# Reading a two-helix minibinder against Binder of sperm protein homolog 2

Target, Binder of sperm protein homolog 2: MEVMSHLVHWVFLAVYMYELNAELISHLHPPEQEISTDSCVFPFVYADGFHYSCISLHSDYDWCSLDFQFQGRWRYCTAQDPPKCIFPFQFKQKLIKKCTKEGYILNRSWCSLTENYNQDGKWKQCSPNNF

Starting design, a 79-residue minibinder: SLLEAGYRAFLAFGEFIKANIRREADEYRRKVDEESEILSEEEKAAIKADVTALVDRLIRKTEETMEIGEETYLEALAQ

All of this is computational: structures are predicted, and a model's view of the interface, not an assay, decides whether a mutant counts as better or worse.

## Two helices against the target's helices

The first mutant carries D26N on the binder's helix 1 and T62I on its helix 2. It is predicted to bind about as well as the starting design, which remains the best design so far. Residue 26 has no steady contact with the target before or after. T62 rests against the target's M17, and I62 does the same, while I17 on helix 1 shifts from M17 to the target's Y18. The unchanged contact at position 62 may be why so little happens.

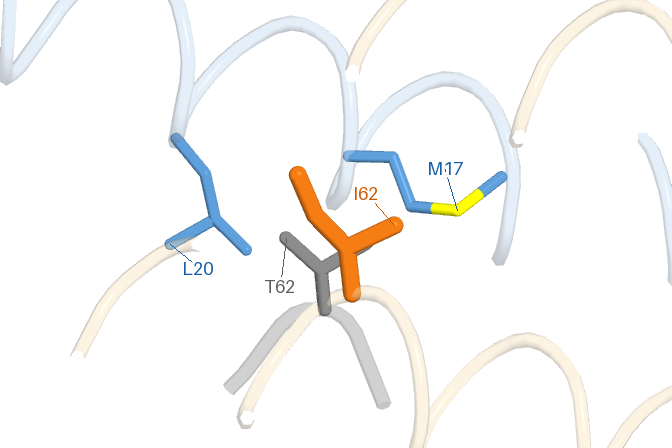
T62I, with the old side chain in gray, the new one in orange and the target's M17 and L20 in blue. Here and below, any dashes link polar atoms that lie close in one sampled model; the discussion ignores those that don't recur across predictions.

The second mutant combines L3Y and V32I on helix 1 with K61I on helix 2. It is predicted to bind worse, so the start is kept. L3 lies against the target's H6 and W10. Y3 keeps H6, gives up W10, and gains V3, including a hydrogen bond from its side chain to V3's backbone. I32 touches L106 where V32 touched I105, and I61 keeps K61's contact with L20 and adds Y16. Elsewhere, I21 loses N21 and L39 loses I105. Losing a greasy contact with W10 may cost more than the new hydrogen bond returns, but three mutations share the result.

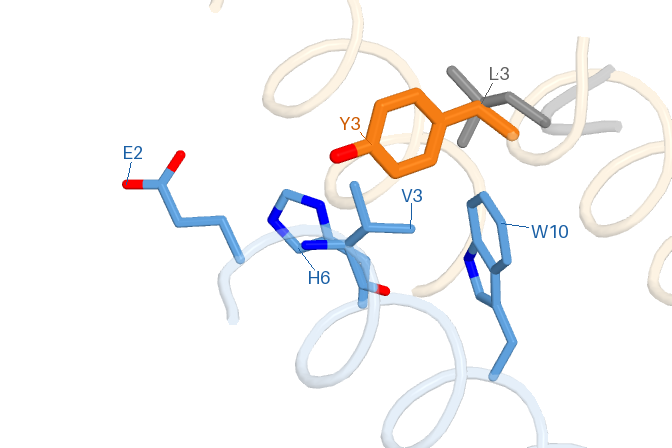
L3Y beside the target's E2, V3, H6 and W10.

In the third mutant, I21M sits on helix 1, and T62V and T72I sit on helix 2. This one is predicted to bind better and becomes the best design so far. M21 keeps the target's N21 and L24 and adds L20. V62 stays on M17 and also reaches L20. T72 touches H6 and H9 and hydrogen-bonds to H9; I72 gives up that bond, keeps both histidines and adds W10. A few contacts disappear elsewhere, including L39 with I105. The likely gain is extra nonpolar contact with a greasy surface, though the credit belongs to the trio.

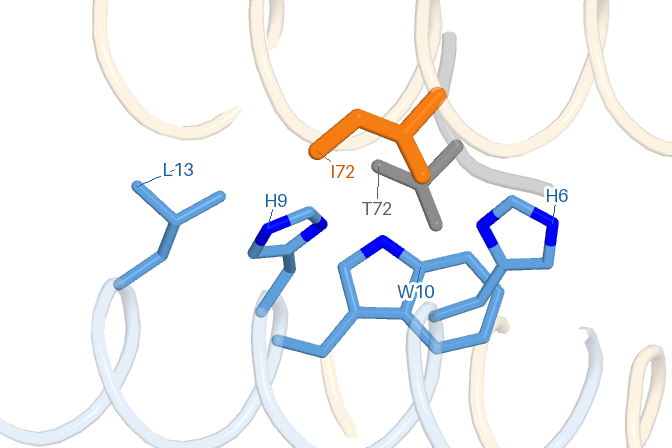
T72I beside the target's H6, H9, W10 and L13.

## Helix 1 and the connecting loop

The fourth mutant pairs L3F with I17W, both on helix 1. It is predicted to bind worse and is set aside. F3 touches the same H6 and W10 as L3. I17 rests on the target's M17 and N21, whereas W17 keeps N21 but swaps M17 for Y18. Nearby, L2 loses V3. Tryptophan may simply be too large for the space beside M17, but the two mutations are not separated.

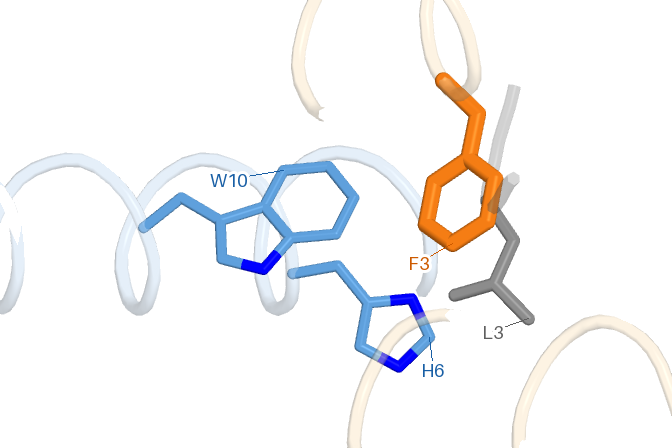
L3F beside the target's H6 and W10.

The fifth mutant has G6A and I17W on helix 1 and L39G in the loop between the helices. It too is predicted to bind worse than the best design so far, which stays. A6 touches W10, where G6 made only slight contact. W17 again trades M17 for Y18. L39 leans on the target's W123; G39 loses that contact, but its backbone hydrogen-bonds to Y117, and E43 on helix 2 gains a hydrogen bond to W123. In exchange, L2 loses L7 and V51 loses L28. The bulk of W17 is a plausible burden, since it also appears in the previous mutant, but neither case isolates it.

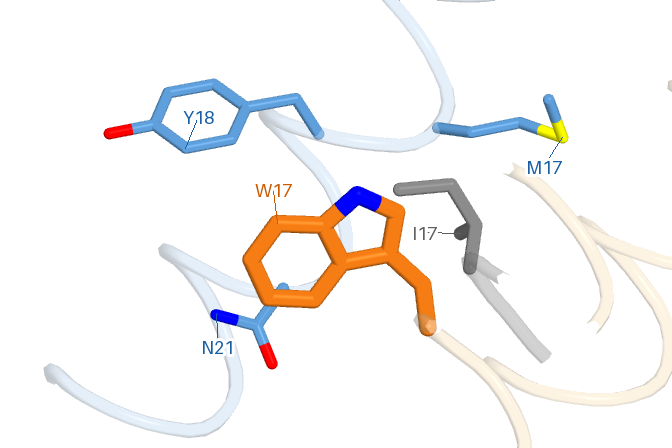
I17W beside the target's M17, Y18 and N21.

The sixth mutant joins L39G in the loop with I47D near the start of helix 2. It is predicted to bind better and is the new best design so far. G39 again gives up W123 for a backbone hydrogen bond to Y117, and E43 again hydrogen-bonds to W123. Y28 gains I105 and K31 gains L106. I47 had no steady contact, and D47 sits near the target's D60, a like charge that offers no obvious benefit. Removing a bulky side chain may let the loop make its polar contacts, but the two mutations arrive together.

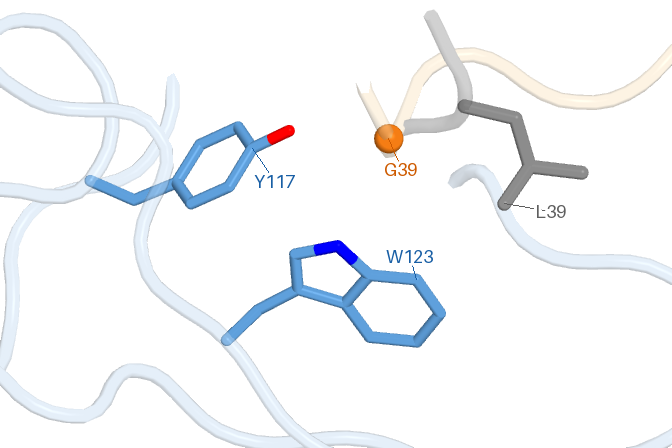
L39G beside the target's Y117 and W123.

## The helix 1 aromatics, the loop and T65

The seventh mutant contains F10R and F13L on helix 1 and S36N at the start of the loop. It is predicted to bind far worse, and the best design so far is unchanged. F10 covers the target's W10, L13 and M17; R10 keeps only W10. The binder's new leucine at 13 stays on A14 but trades Y18 for M17. N36 does gain contact with I105 and a side-chain hydrogen bond to its backbone. Meanwhile L2, L3 and I17 each lose a contact. A charged arginine probably suits this greasy patch poorly, although F13L may contribute.

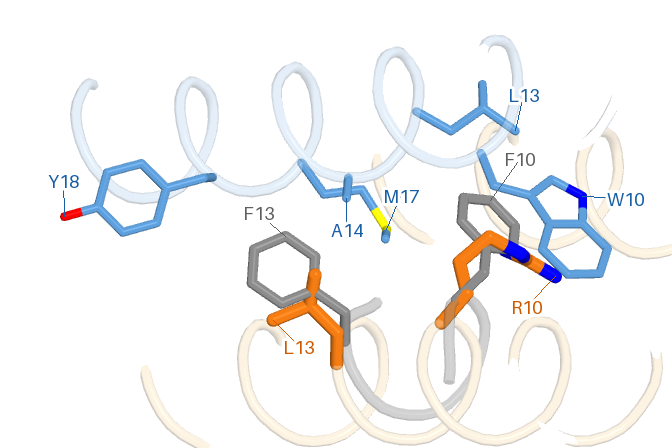
F10R and F13L beside the target's W10, L13, A14, M17 and Y18.

In the eighth mutant, G39L restores the loop's earlier leucine and D47E lengthens the acid on helix 2. It is predicted to bind far worse, so neither mutation is carried forward. L39 touches Y104, I105 and W123, but the backbone hydrogen bond to Y117 is gone, as is E43's bond to W123. E47 now touches I105 instead of sitting near D60. Leucine's size may disturb the loop's polar contacts, and the added greasy contact does not make up for it.

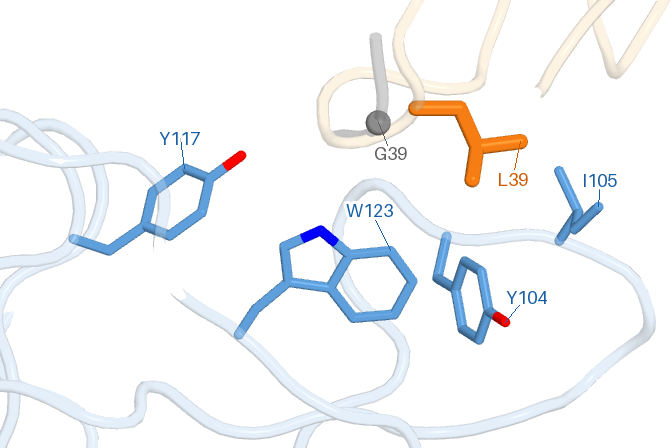
G39L beside the target's Y104, I105, Y117 and W123.

The ninth mutant brings together K31R at the end of helix 1, G39L in the loop and T65A on helix 2. It is also predicted to bind far worse and is dropped. R31 only grazes I105 and L106, which K31 touches firmly. L39 reaches Y104 and W123, while E43 loses its bond to W123; I38's backbone now hydrogen-bonds to Y117. T65 spans the target's L13, Y16 and M17, and A65 loses L13, perhaps because alanine is shorter. The three effects cannot be separated.

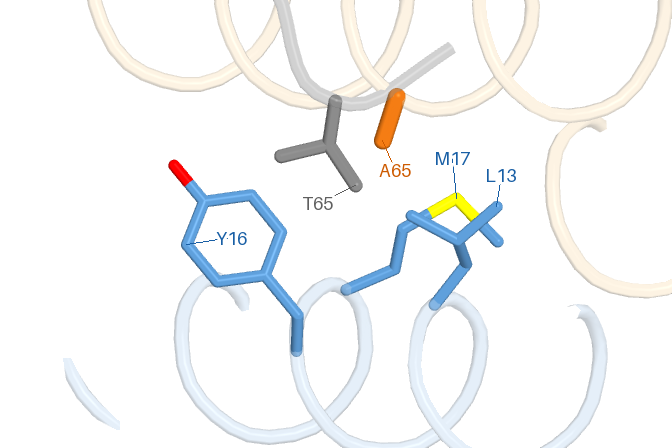
T65A beside the target's L13, Y16 and M17.

## Around W10 and M17

The tenth mutant has G69N and A76T, both on helix 2. Its predicted binding is about the same, and the best design so far stays in place. G69 hydrogen-bonds to the target's W10 through its backbone; N69 does so through its side chain and also touches L13. T76 keeps A76's contact with H6 and adds a hydrogen bond to it. On helix 1, L2 loses L7, Y7 loses W10 and F13 loses Y18. The new polar contacts may roughly offset those losses.

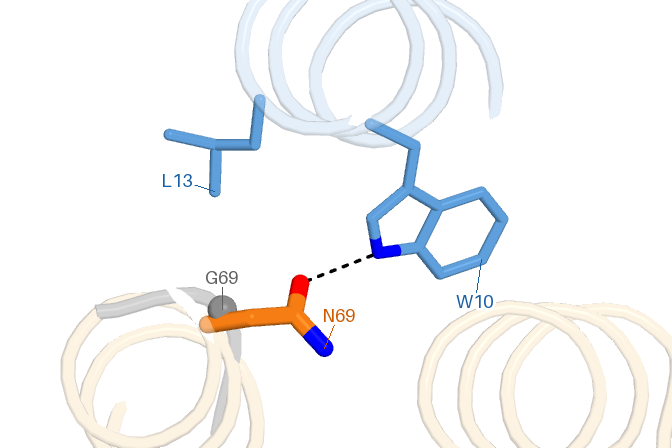
G69N beside the target's W10 and L13.

The eleventh mutant places F10K and F13M on helix 1 and V62P on helix 2. It is predicted to bind far worse and is not kept. In the best design so far, F10 covers W10, L13 and M17, F13 rests on A14 and Y18, and V62 touches M17. The mutant's own position on the target is too uncertain for its contacts to be read. Proline tends to break helices, so V62P is one plausible cause, but lysine in a greasy patch is another.

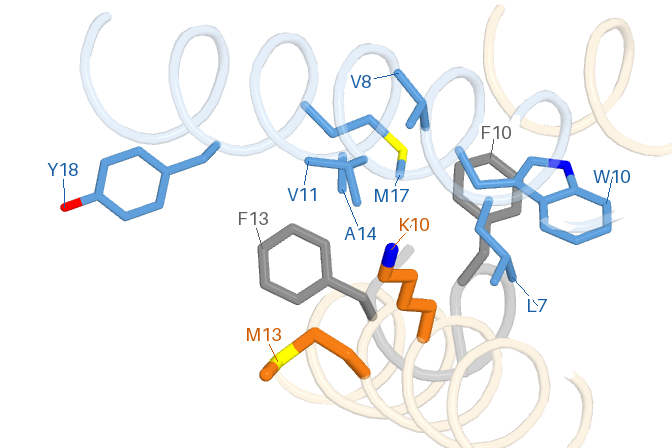
F10K and F13M, laid onto the earlier design's pose, beside the target's L7, V8, W10, V11, A14, M17 and Y18.

The twelfth mutant carries E24L on helix 1, with L54S and T65M on helix 2. It is predicted to bind far worse, leaving the best design so far as it was. The binder's new leucine at 24 keeps I25 and adds the target's L24. M65 touches the same L13, Y16 and M17 as T65. L54, however, covers the target's L24 and H27, and S54 has no steady contact. A small polar serine probably leaves greasy surface uncovered, though the other two mutations are not cleared.

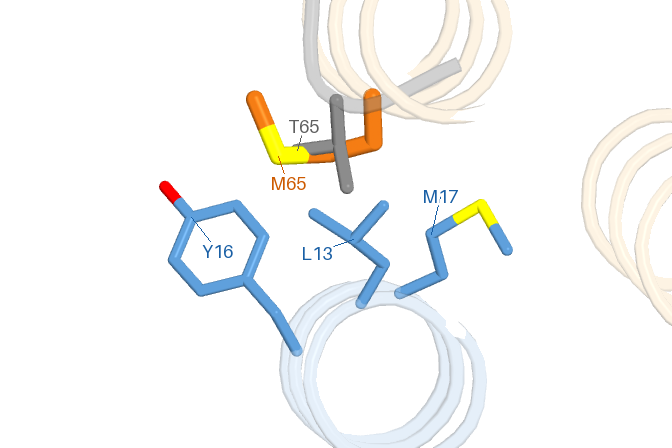
T65M beside the target's L13, Y16 and M17.

## The far end of the helices, the loop and G69

The thirteenth mutant combines E35K at the end of helix 1 with E43S and V51I on helix 2. It is predicted to bind worse and is left behind. K35, like E35, only skims G103 and I105, and I51 stays on L28 just as V51 does. S43 loses the hydrogen bond that E43 makes to W123, and K31 loses L106. Serine may be too short to reach W123, but the mutant does not test that alone.

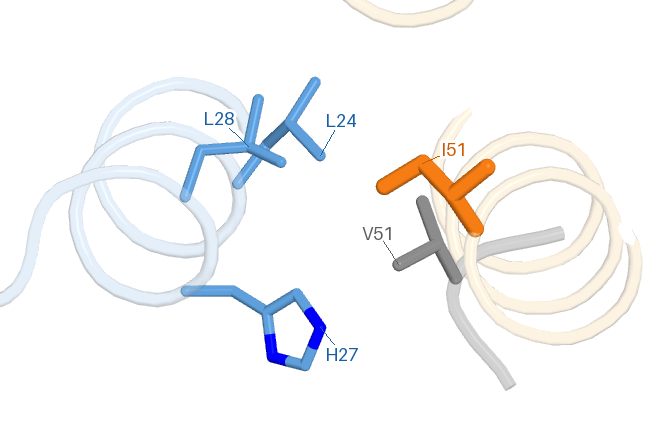
V51I beside the target's L24, H27 and L28.

The fourteenth mutant pairs L3I on helix 1 with I38L in the loop. It is predicted to bind far worse, so both original residues remain. I3 keeps V3 and H6 but loses W10. I38 sits among F91, Y104, W110, Y117 and W123, and L38 loses only F91. These swaps preserve greasiness, so side-chain shape may matter here, though the modest contact changes do not fully explain so large a drop.

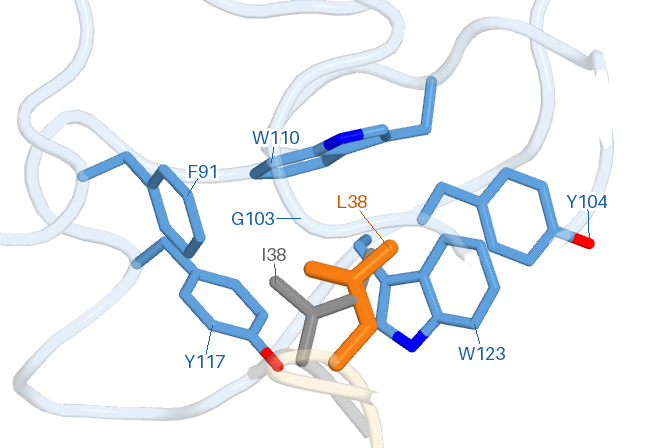
I38L beside the target's F91, G103, Y104, W110, Y117 and W123.

The fifteenth mutant has K61F and G69W, both on helix 2. It is predicted to bind far worse and goes no further. F61 keeps K61's contact with L20. W69 covers H6, W10 and L13 but loses G69's backbone hydrogen bond to W10, and on helix 1 both L3 and Y7 lose W10. Tryptophan's bulk may crowd out those neighbors, but K61F changes at the same time.

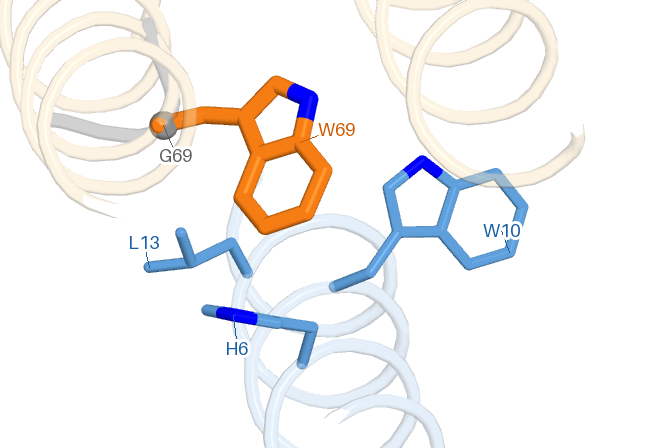
G69W beside the target's H6, W10 and L13.

## The loop pocket and its neighbors

The sixteenth mutant contains F10L on helix 1, I38S in the loop and T65L on helix 2. It is predicted to bind far worse, and the best design so far stands. The binder's L10 keeps all of F10's contacts and adds A14, and L65 keeps those of T65. S38 loses all five of I38's neighbors and only skims K98. Y28 also loses I105 and L106. A small polar serine probably cannot fill an aromatic pocket, which makes I38S the likeliest culprit, though not a proven one.

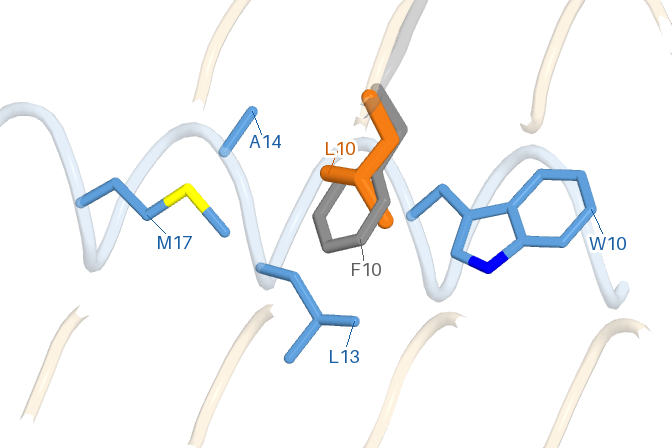
F10L, with the old binder laid onto the new pose, beside the target's W10, L13, A14 and M17.

The seventeenth mutant joins I17N on helix 1 with Y73M on helix 2. Predicted binding is about the same, and the best design so far is retained. N17 makes only light contact with M17, Y18 and N21, while M73 stays on W10 as Y73 does. Position 17 may contribute little, so a modest polar side chain can be tolerated.

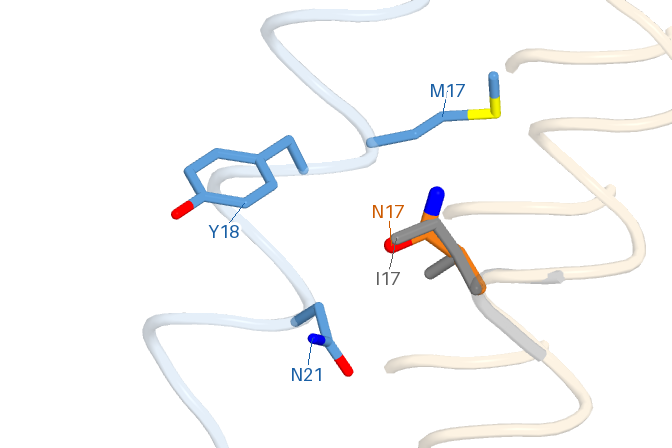
I17N beside the target's M17, Y18 and N21.

The eighteenth mutant carries K31P at the end of helix 1 and E43Y on helix 2. It is predicted to bind far worse and is rejected. P31 loses I105 and L106. Y43 touches W123 but no longer hydrogen-bonds to it. I38 gains backbone hydrogen bonds with G103 and I105, yet G39 loses its bond to Y117 and Y28 loses I105. Proline may disturb the end of the helix and the loop after it, but E43Y could also contribute.

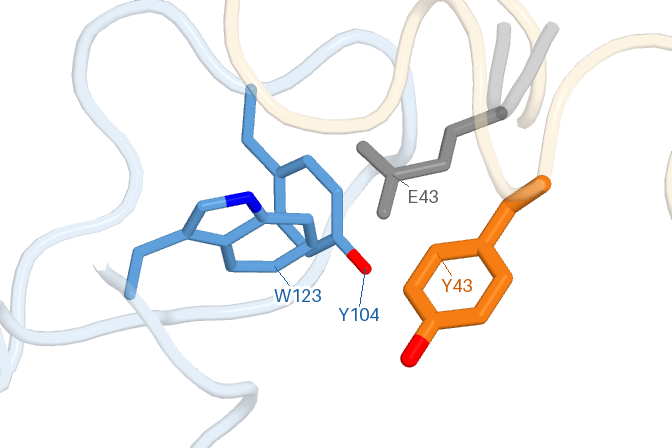
E43Y beside the target's Y104 and W123.

The nineteenth mutant has E37Q in the loop and E43D on helix 2. It is predicted to bind about as well as the best design so far, which is kept. E37 forms a salt bridge with the target's K92; Q37 replaces it with a hydrogen bond and keeps the backbone bond with G103. D43 still hydrogen-bonds to W123. Retaining these polar links may be enough, even without the full charge at 37.

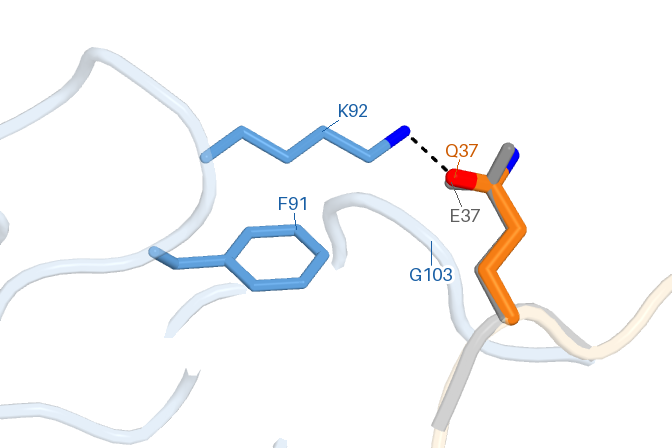
E37Q beside the target's F91, K92 and G103.

## What this target wants from a binder

The best design overall is the sixth mutant, which carries I21M, T62V, T72I, L39G and I47D and is predicted to bind far better than the start.

Final design: SLLEAGYRAFLAFGEFIKANMRREADEYRRKVDEESEIGSEEEKAADKADVTALVDRLIRKVEETMEIGEEIYLEALAQ

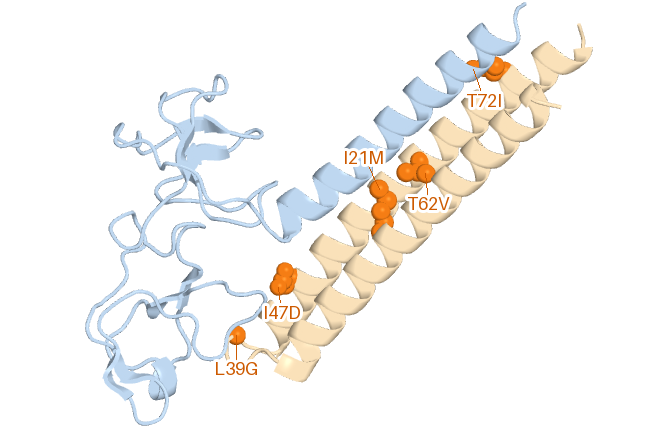
The whole final complex, with the target in pale blue, the binder in pale orange and the side chains that differ from the start as orange spheres.

The predictions favor a greasy two-helix face. On helix 1, L3 and F10 meet W10 and its neighbors; every replacement tried at either position comes with a loss, always in company. On helix 2, V62 and I72 add nonpolar contact, and L54 covers L24 and H27. T65 is best left alone, since smaller and larger replacements both appear only in much worse mutants.

The loop needs something different. I38 fills an aromatic pocket, and both leucine and serine there coincide with large losses. Glycine at 39 is favored, but its gain came with I47D and its reversals came with other mutations. At 43, an acid that can hydrogen-bond to W123 looks useful; at 37, glutamate and glutamine seem interchangeable.

The predictions advise against charge at position 10, proline within the helices, and tryptophan at 17 or 69, though none of these was tested alone. Asparagine is tolerated at both 17 and 69, so size may be the issue there. More contact is not always better: G39L and G69W both add greasy contacts in mutants that fare far worse.